Tuning a minibinder against an HMA domain-containing protein

The target is an HMA domain-containing protein from Alcaligenaceae, or possibly one domain of it: MEAATLKRSSQKTATLRVVGLRGPSCADTVDRALAAVPGVSEVTVSLADEKATVTFDTAQVSVQRLQVAVQDAGYEALKPVHGEDGNCCGGCGG

The starting design is a 94-residue minibinder: NPPFEPVPDTSEEAIEAALKDLPKEYQDYFRDNYSDYKNWAEQVKGKKELRRGYRNFARNADSALRQQTGGKATERQRRAVRRLRNIVRKKYLG

The site combines a target helix, running through Gln64 to Asp72, with the strand and loop from Glu76 to His82. From the binder's second helix, Tyr29, Asp32 and Asp36 gather around target Lys79, while Trp40 rests on the target helix. The binder's third helix spans the site from target Asp72 to Val81.

All structures and outcomes here are computed, and none has been measured. Each mutant is built on, and compared with, the best design so far, called the parent.

The F57Y+S63Y form of the binder is predicted to grip the target more tightly. In the third helix, Ser63 only grazes target Leu78, whereas Tyr63 lies against it and hydrogen-bonds to target Arg17. Binder position 57 brushes target Gln64 with either ring. The longer reach of Tyr63 is a plausible explanation, though neither mutation is tested alone. This mutant becomes the parent.

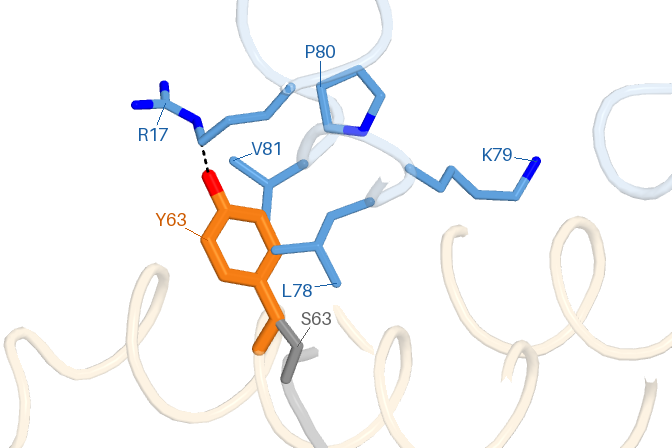
S63Y near target Arg17 and Leu78, with the old side chain gray, the new one orange and target residues blue. Dashes in these pictures mark polar contacts in a single prediction; the description keeps to bonds found in a majority of the models.

The D36H variant is predicted to associate with the target far less readily than the parent. Asp36, in the binder's second helix, forms a salt bridge with target Lys79, and with histidine there the binder has no reliable placement. A small acid probably suits this lysine-bearing patch better than a bulkier, mostly neutral ring.

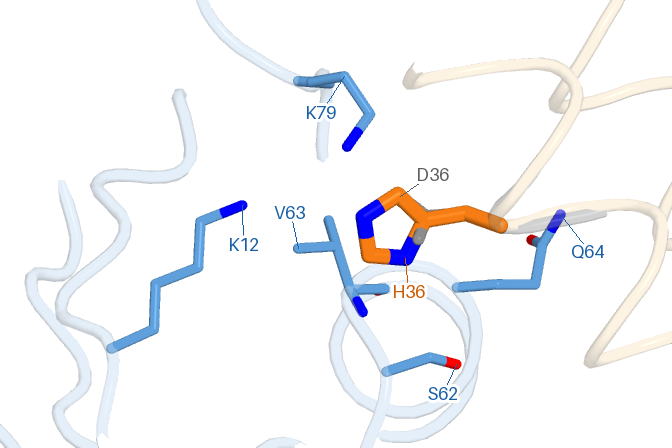
D36H beside target Lys12, Val63 and Lys79.

With R52E+N60Y included, the binder is expected to fall far behind the parent. In the third helix, Arg52 pairs with target Asp72, and Asn60 hydrogen-bonds to target Gln67 and the Lys79 backbone. The mutant's contacts are uncertain, but glutamate could repel the target's acid, and tyrosine could crowd a space that fits a small amide.

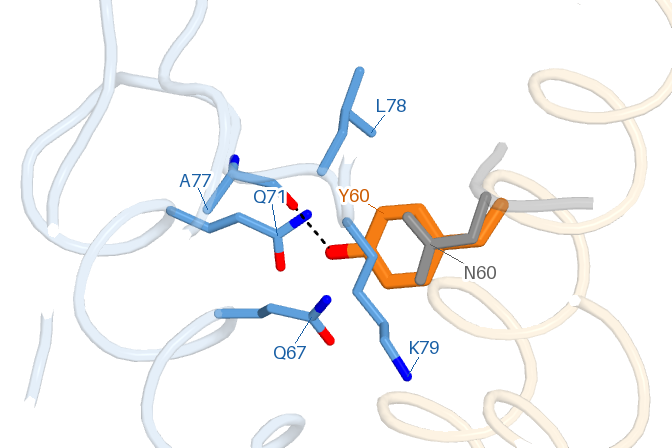
N60Y among target Gln67, Leu78 and Lys79.

When Y37E+A64R is introduced, the modelled complex is much weaker. Binder Tyr37, in the second helix, and Ala64, in the third, only skim target Gln64 and Val81, respectively. Both become charged, and no dependable binding arrangement emerges. Such faint original contacts do not explain so large a loss.

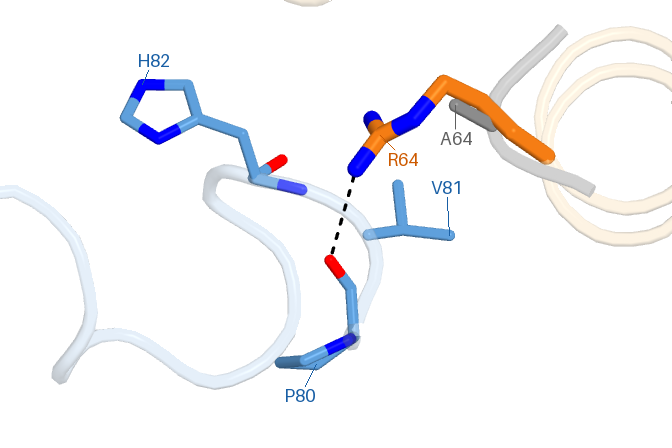
A64R next to target Pro80, Val81 and His82.

The D36T+N56F form is predicted to hold the target far less tightly. It removes the charge facing target Lys79, along with the third-helix amide that lies against target Gln67 and hydrogen-bonds to Gln71. The new side chains cannot be located with confidence, and either lost polar interaction could contribute.

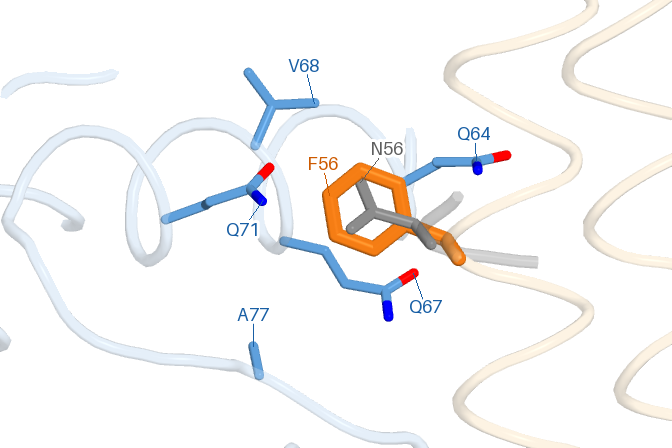
N56F facing target Gln64, Gln67 and Gln71.

The R52T+Y63L mutant is computed to engage the target much less readily than the parent, and its position on the target is unresolved. Threonine cannot reproduce the salt bridge from binder Arg52 to target Asp72, nor leucine the hydrogen bond from binder Tyr63 to target Arg17. The third helix may thus lose support at two separate points.

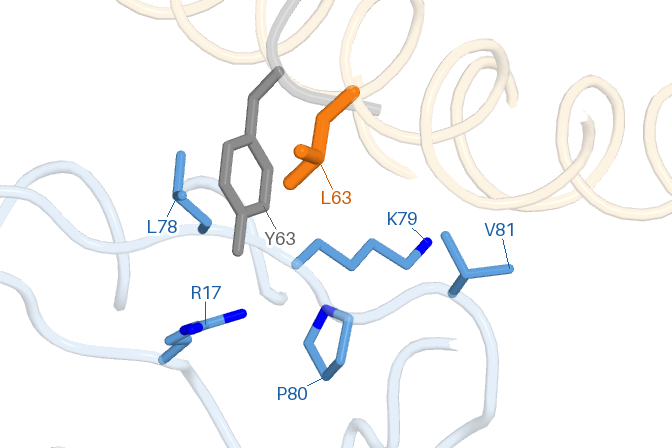
Y63L near target Arg17, Leu78 and Pro80.

As long as it carries D32A+D36P, the binder is expected to underperform the parent by a wide margin. Both aspartates that pair with target Lys79 are gone, and no convincing complex is found. Proline may also distort the second helix, so the effects of charge and shape cannot be separated.

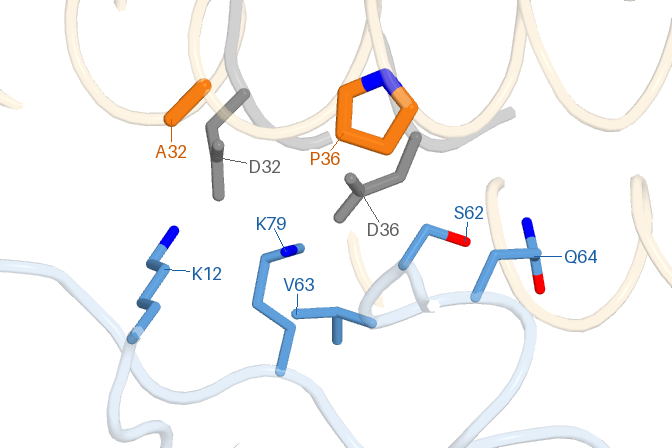
D32A+D36P beside target Lys12 and Lys79.

When W40L is introduced, the predicted complex is tighter. Binder Trp40 covers target Gln64, Arg65 and Val68, while the smaller leucine keeps only Gln64 and Arg65. Target Gln64 also trades its hydrogen bond to the backbone of binder Gly53 for bonds to binder Asn33 and the Tyr37 backbone. Trimming the ring seems to let this glutamine settle against the second helix, showing how a mutation can act through its neighbours. W40L is carried forward.

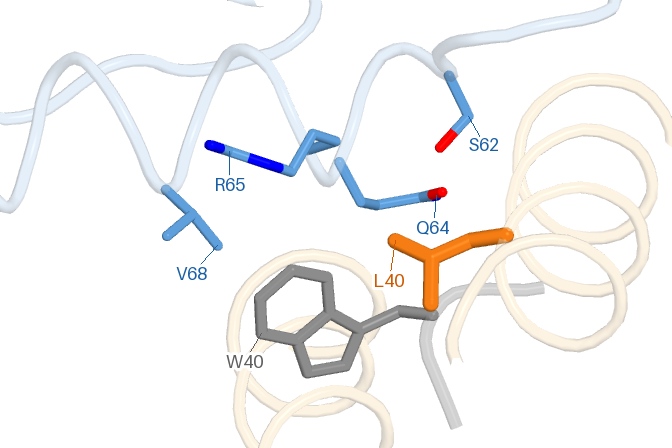
W40L against target Gln64, Arg65 and Val68.

The E25D form is predicted to grip the target about as tightly as the parent. Glu25, in the binder's second helix, just reaches target Gly86 and Asn87, and the shorter aspartate makes no lasting contact. New interactions elsewhere, including a salt bridge from binder Asp32 to target Lys12, bring no clear benefit, and the parent stays.

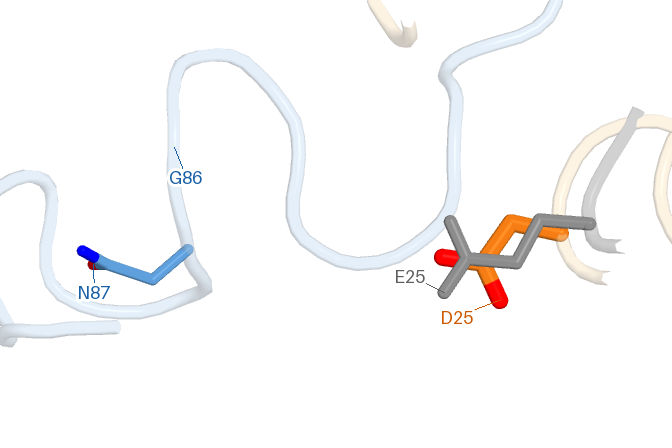
E25D with target Gly86 and Asn87.

The L40Q+Y63W variant is predicted to associate less readily than the parent. Binder Gln40 hydrogen-bonds to target Ser62, giving up leucine's contacts with target Gln64 and Arg65. Binder Trp63 spreads from target Leu78 to Val81, where this parent's tyrosine rests only on Leu78. The wider coverage may fail to repay the loss at position 40, or tryptophan may itself fit poorly.

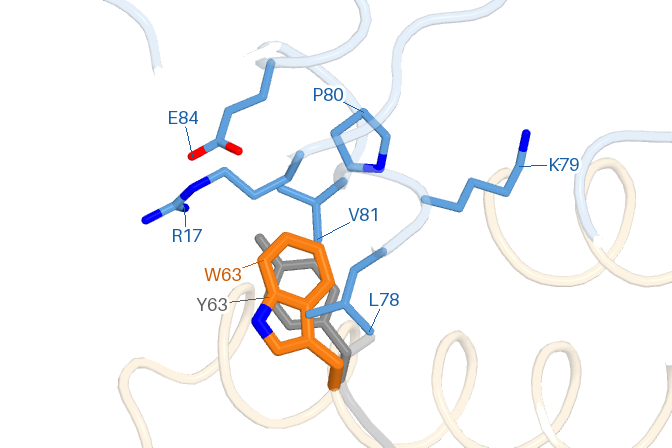
Y63W along target Leu78, Lys79, Pro80 and Val81.

With Q43K+N60R in place, the binder is expected to trail far behind the parent. Its second-helix Gln43 currently touches target Gln60 and Val61 and bonds to the Thr58 backbone, while its Asn60 links target Gln67 and Lys79. The mutant yields no trustworthy geometry. As with N60Y, a larger residue may disrupt the short hydrogen bonds at position 60, but an accompanying mutation clouds both cases.

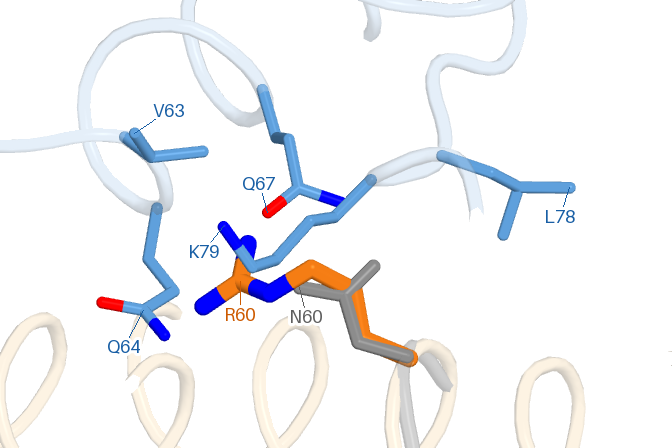
N60R near target Gln64, Gln67 and Lys79.

When R59T+Y63N is introduced, the computed complex is weaker. Binder Arg59 and Tyr63 both lean on target Leu78 from the third helix. Asparagine keeps that contact, but threonine scarcely reaches it. Shortening both side chains probably leaves this hydrophobic strand residue less well covered.

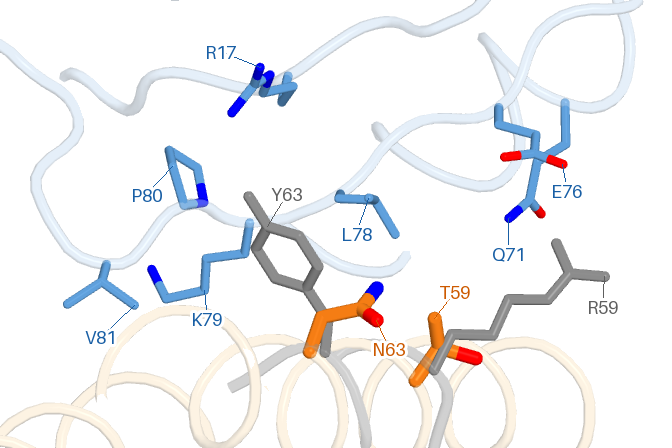
R59T+Y63N around target Glu76 and Leu78.

The R52K+R59K form is predicted to hold the target about as firmly as the parent. Binder Lys52 still touches target Val68 but loses the salt bridge to Asp72, while binder Lys59 leaves target Leu78 to pair with Glu76. Binder Asn56 also loses its bond to the target Gln64 backbone. Gains and losses may cancel, and the arginines are retained.

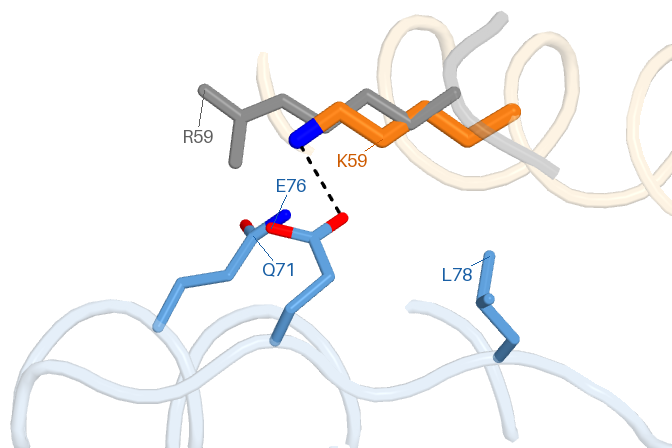
R59K beside target Gln71, Glu76 and Leu78.

The N56D mutant is modelled as binding less readily than the parent. Aspartate preserves the hydrogen bond to target Gln71 but loses the one to the Gln64 backbone, and binder Leu40 slips off that same glutamine. The likely reason is that asparagine can donate a hydrogen bond to a backbone carbonyl, whereas the similarly shaped aspartate cannot.

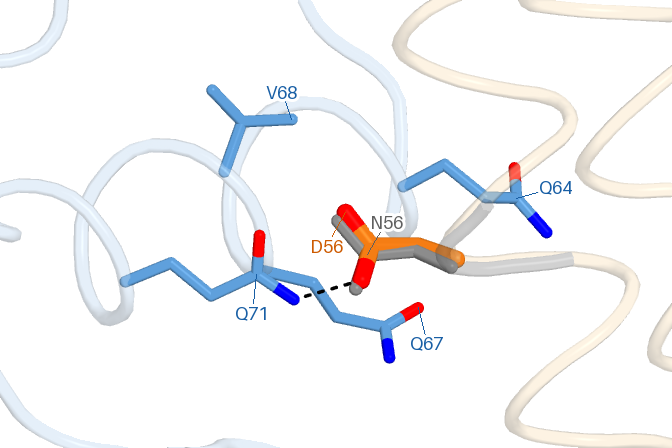
N56D among target Gln64, Gln67 and Gln71.

With Y57F+Q68V included, the binder is expected to outbind the parent. In its third helix, the restored Phe57 now sits against target Gln64, and its Val68 meets target Val81, where both earlier side chains make only glancing contact. Binder Glu25 also gains contacts with target Val81 and His82, and binder Tyr29 with target Pro80. Better nonpolar packing may be responsible, although the credit cannot be divided. The pair is carried forward.

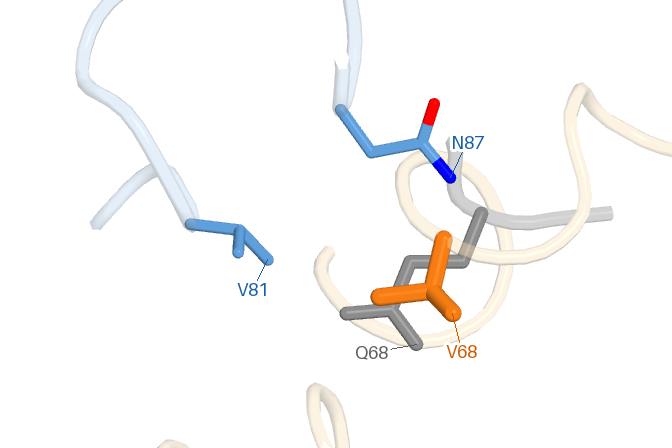
Q68V near target Val81 and Asn87.

When A64L is introduced, the predicted complex is weaker. Leucine reaches target Val81 more fully than alanine, and binder Gln67 gains a hydrogen bond to the target Lys79 backbone. However, binder Tyr29 loses its own bond to that backbone, and binder Glu25 lets go of target Val81 and His82. The added bulk appears to disturb how the loop sits.

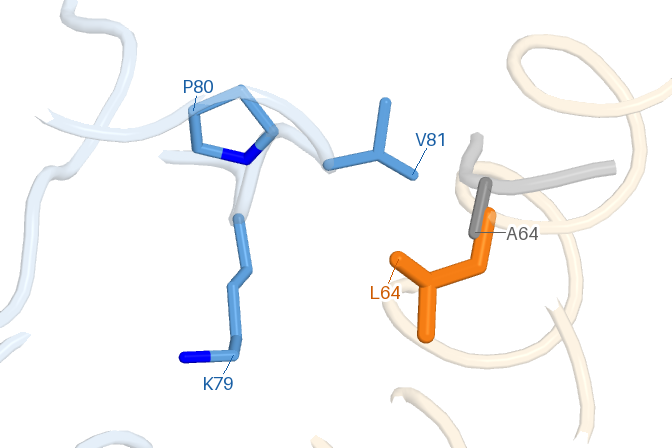
A64L beside target Lys79, Pro80 and Val81.

The E25Y form is predicted to grip the target about as tightly as the parent. Tyrosine keeps the contact with target Val81, adds Gly83 and Asn87, and swaps the hydrogen bond to His82 for one to the Gly83 backbone. Binder Asp36 meanwhile loses its salt bridge to target Lys79, which suggests that this bridge alone does not explain the D36H result. The parent is kept.

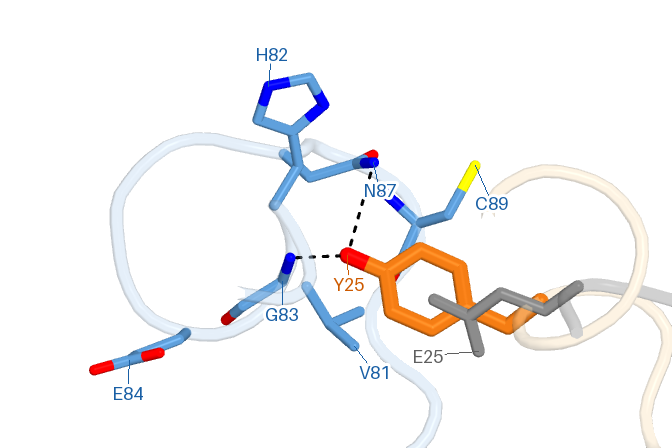
E25Y with target Val81, His82, Gly83 and Asn87.

The best design overall differs from the start by W40L+S63Y+Q68V and is predicted to bind far better, with a confidently modelled interface: NPPFEPVPDTSEEAIEAALKDLPKEYQDYFRDNYSDYKNLAEQVKGKKELRRGYRNFARNADYALRQVTGGKATERQRRAVRRLRNIVRKKYLG

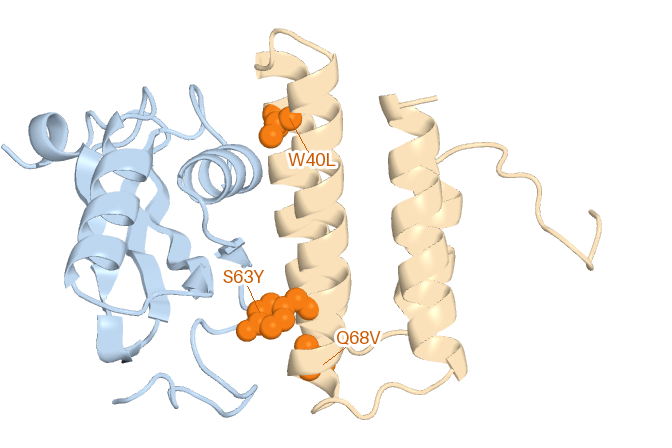
The whole final complex, with the target pale blue, the binder pale orange and the W40L, S63Y and Q68V side chains as orange spheres.

Against this target, the predictions favor a polar core flanked by well-fitted packing. Binder positions 32 and 36 suit aspartates facing target Lys12 and Lys79, with the clearest evidence at 36. Asparagines at 56 and 60 supply hydrogen bonds to the target helix, and binder Asn60 and Tyr29 hold the target Lys79 backbone. Positions 52 and 59 suit long, positive side chains near target Asp72 and Glu76, and a pair of lysines does about as well as the arginines.

Around that core, the predictions favor leucine at binder position 40 and, on evidence from paired mutations, tyrosine at 63 over target Leu78, phenylalanine at 57 beside target Gln64 and valine at 68 against target Val81. Binder position 64 is best kept small, while 25 tolerates variety. The changes to avoid are removing the acid at 36 or the hydrogen-bond donor at 56 and, less certainly, enlarging 60, shortening 52 or 59 to threonine, or placing acids at 37 or 52.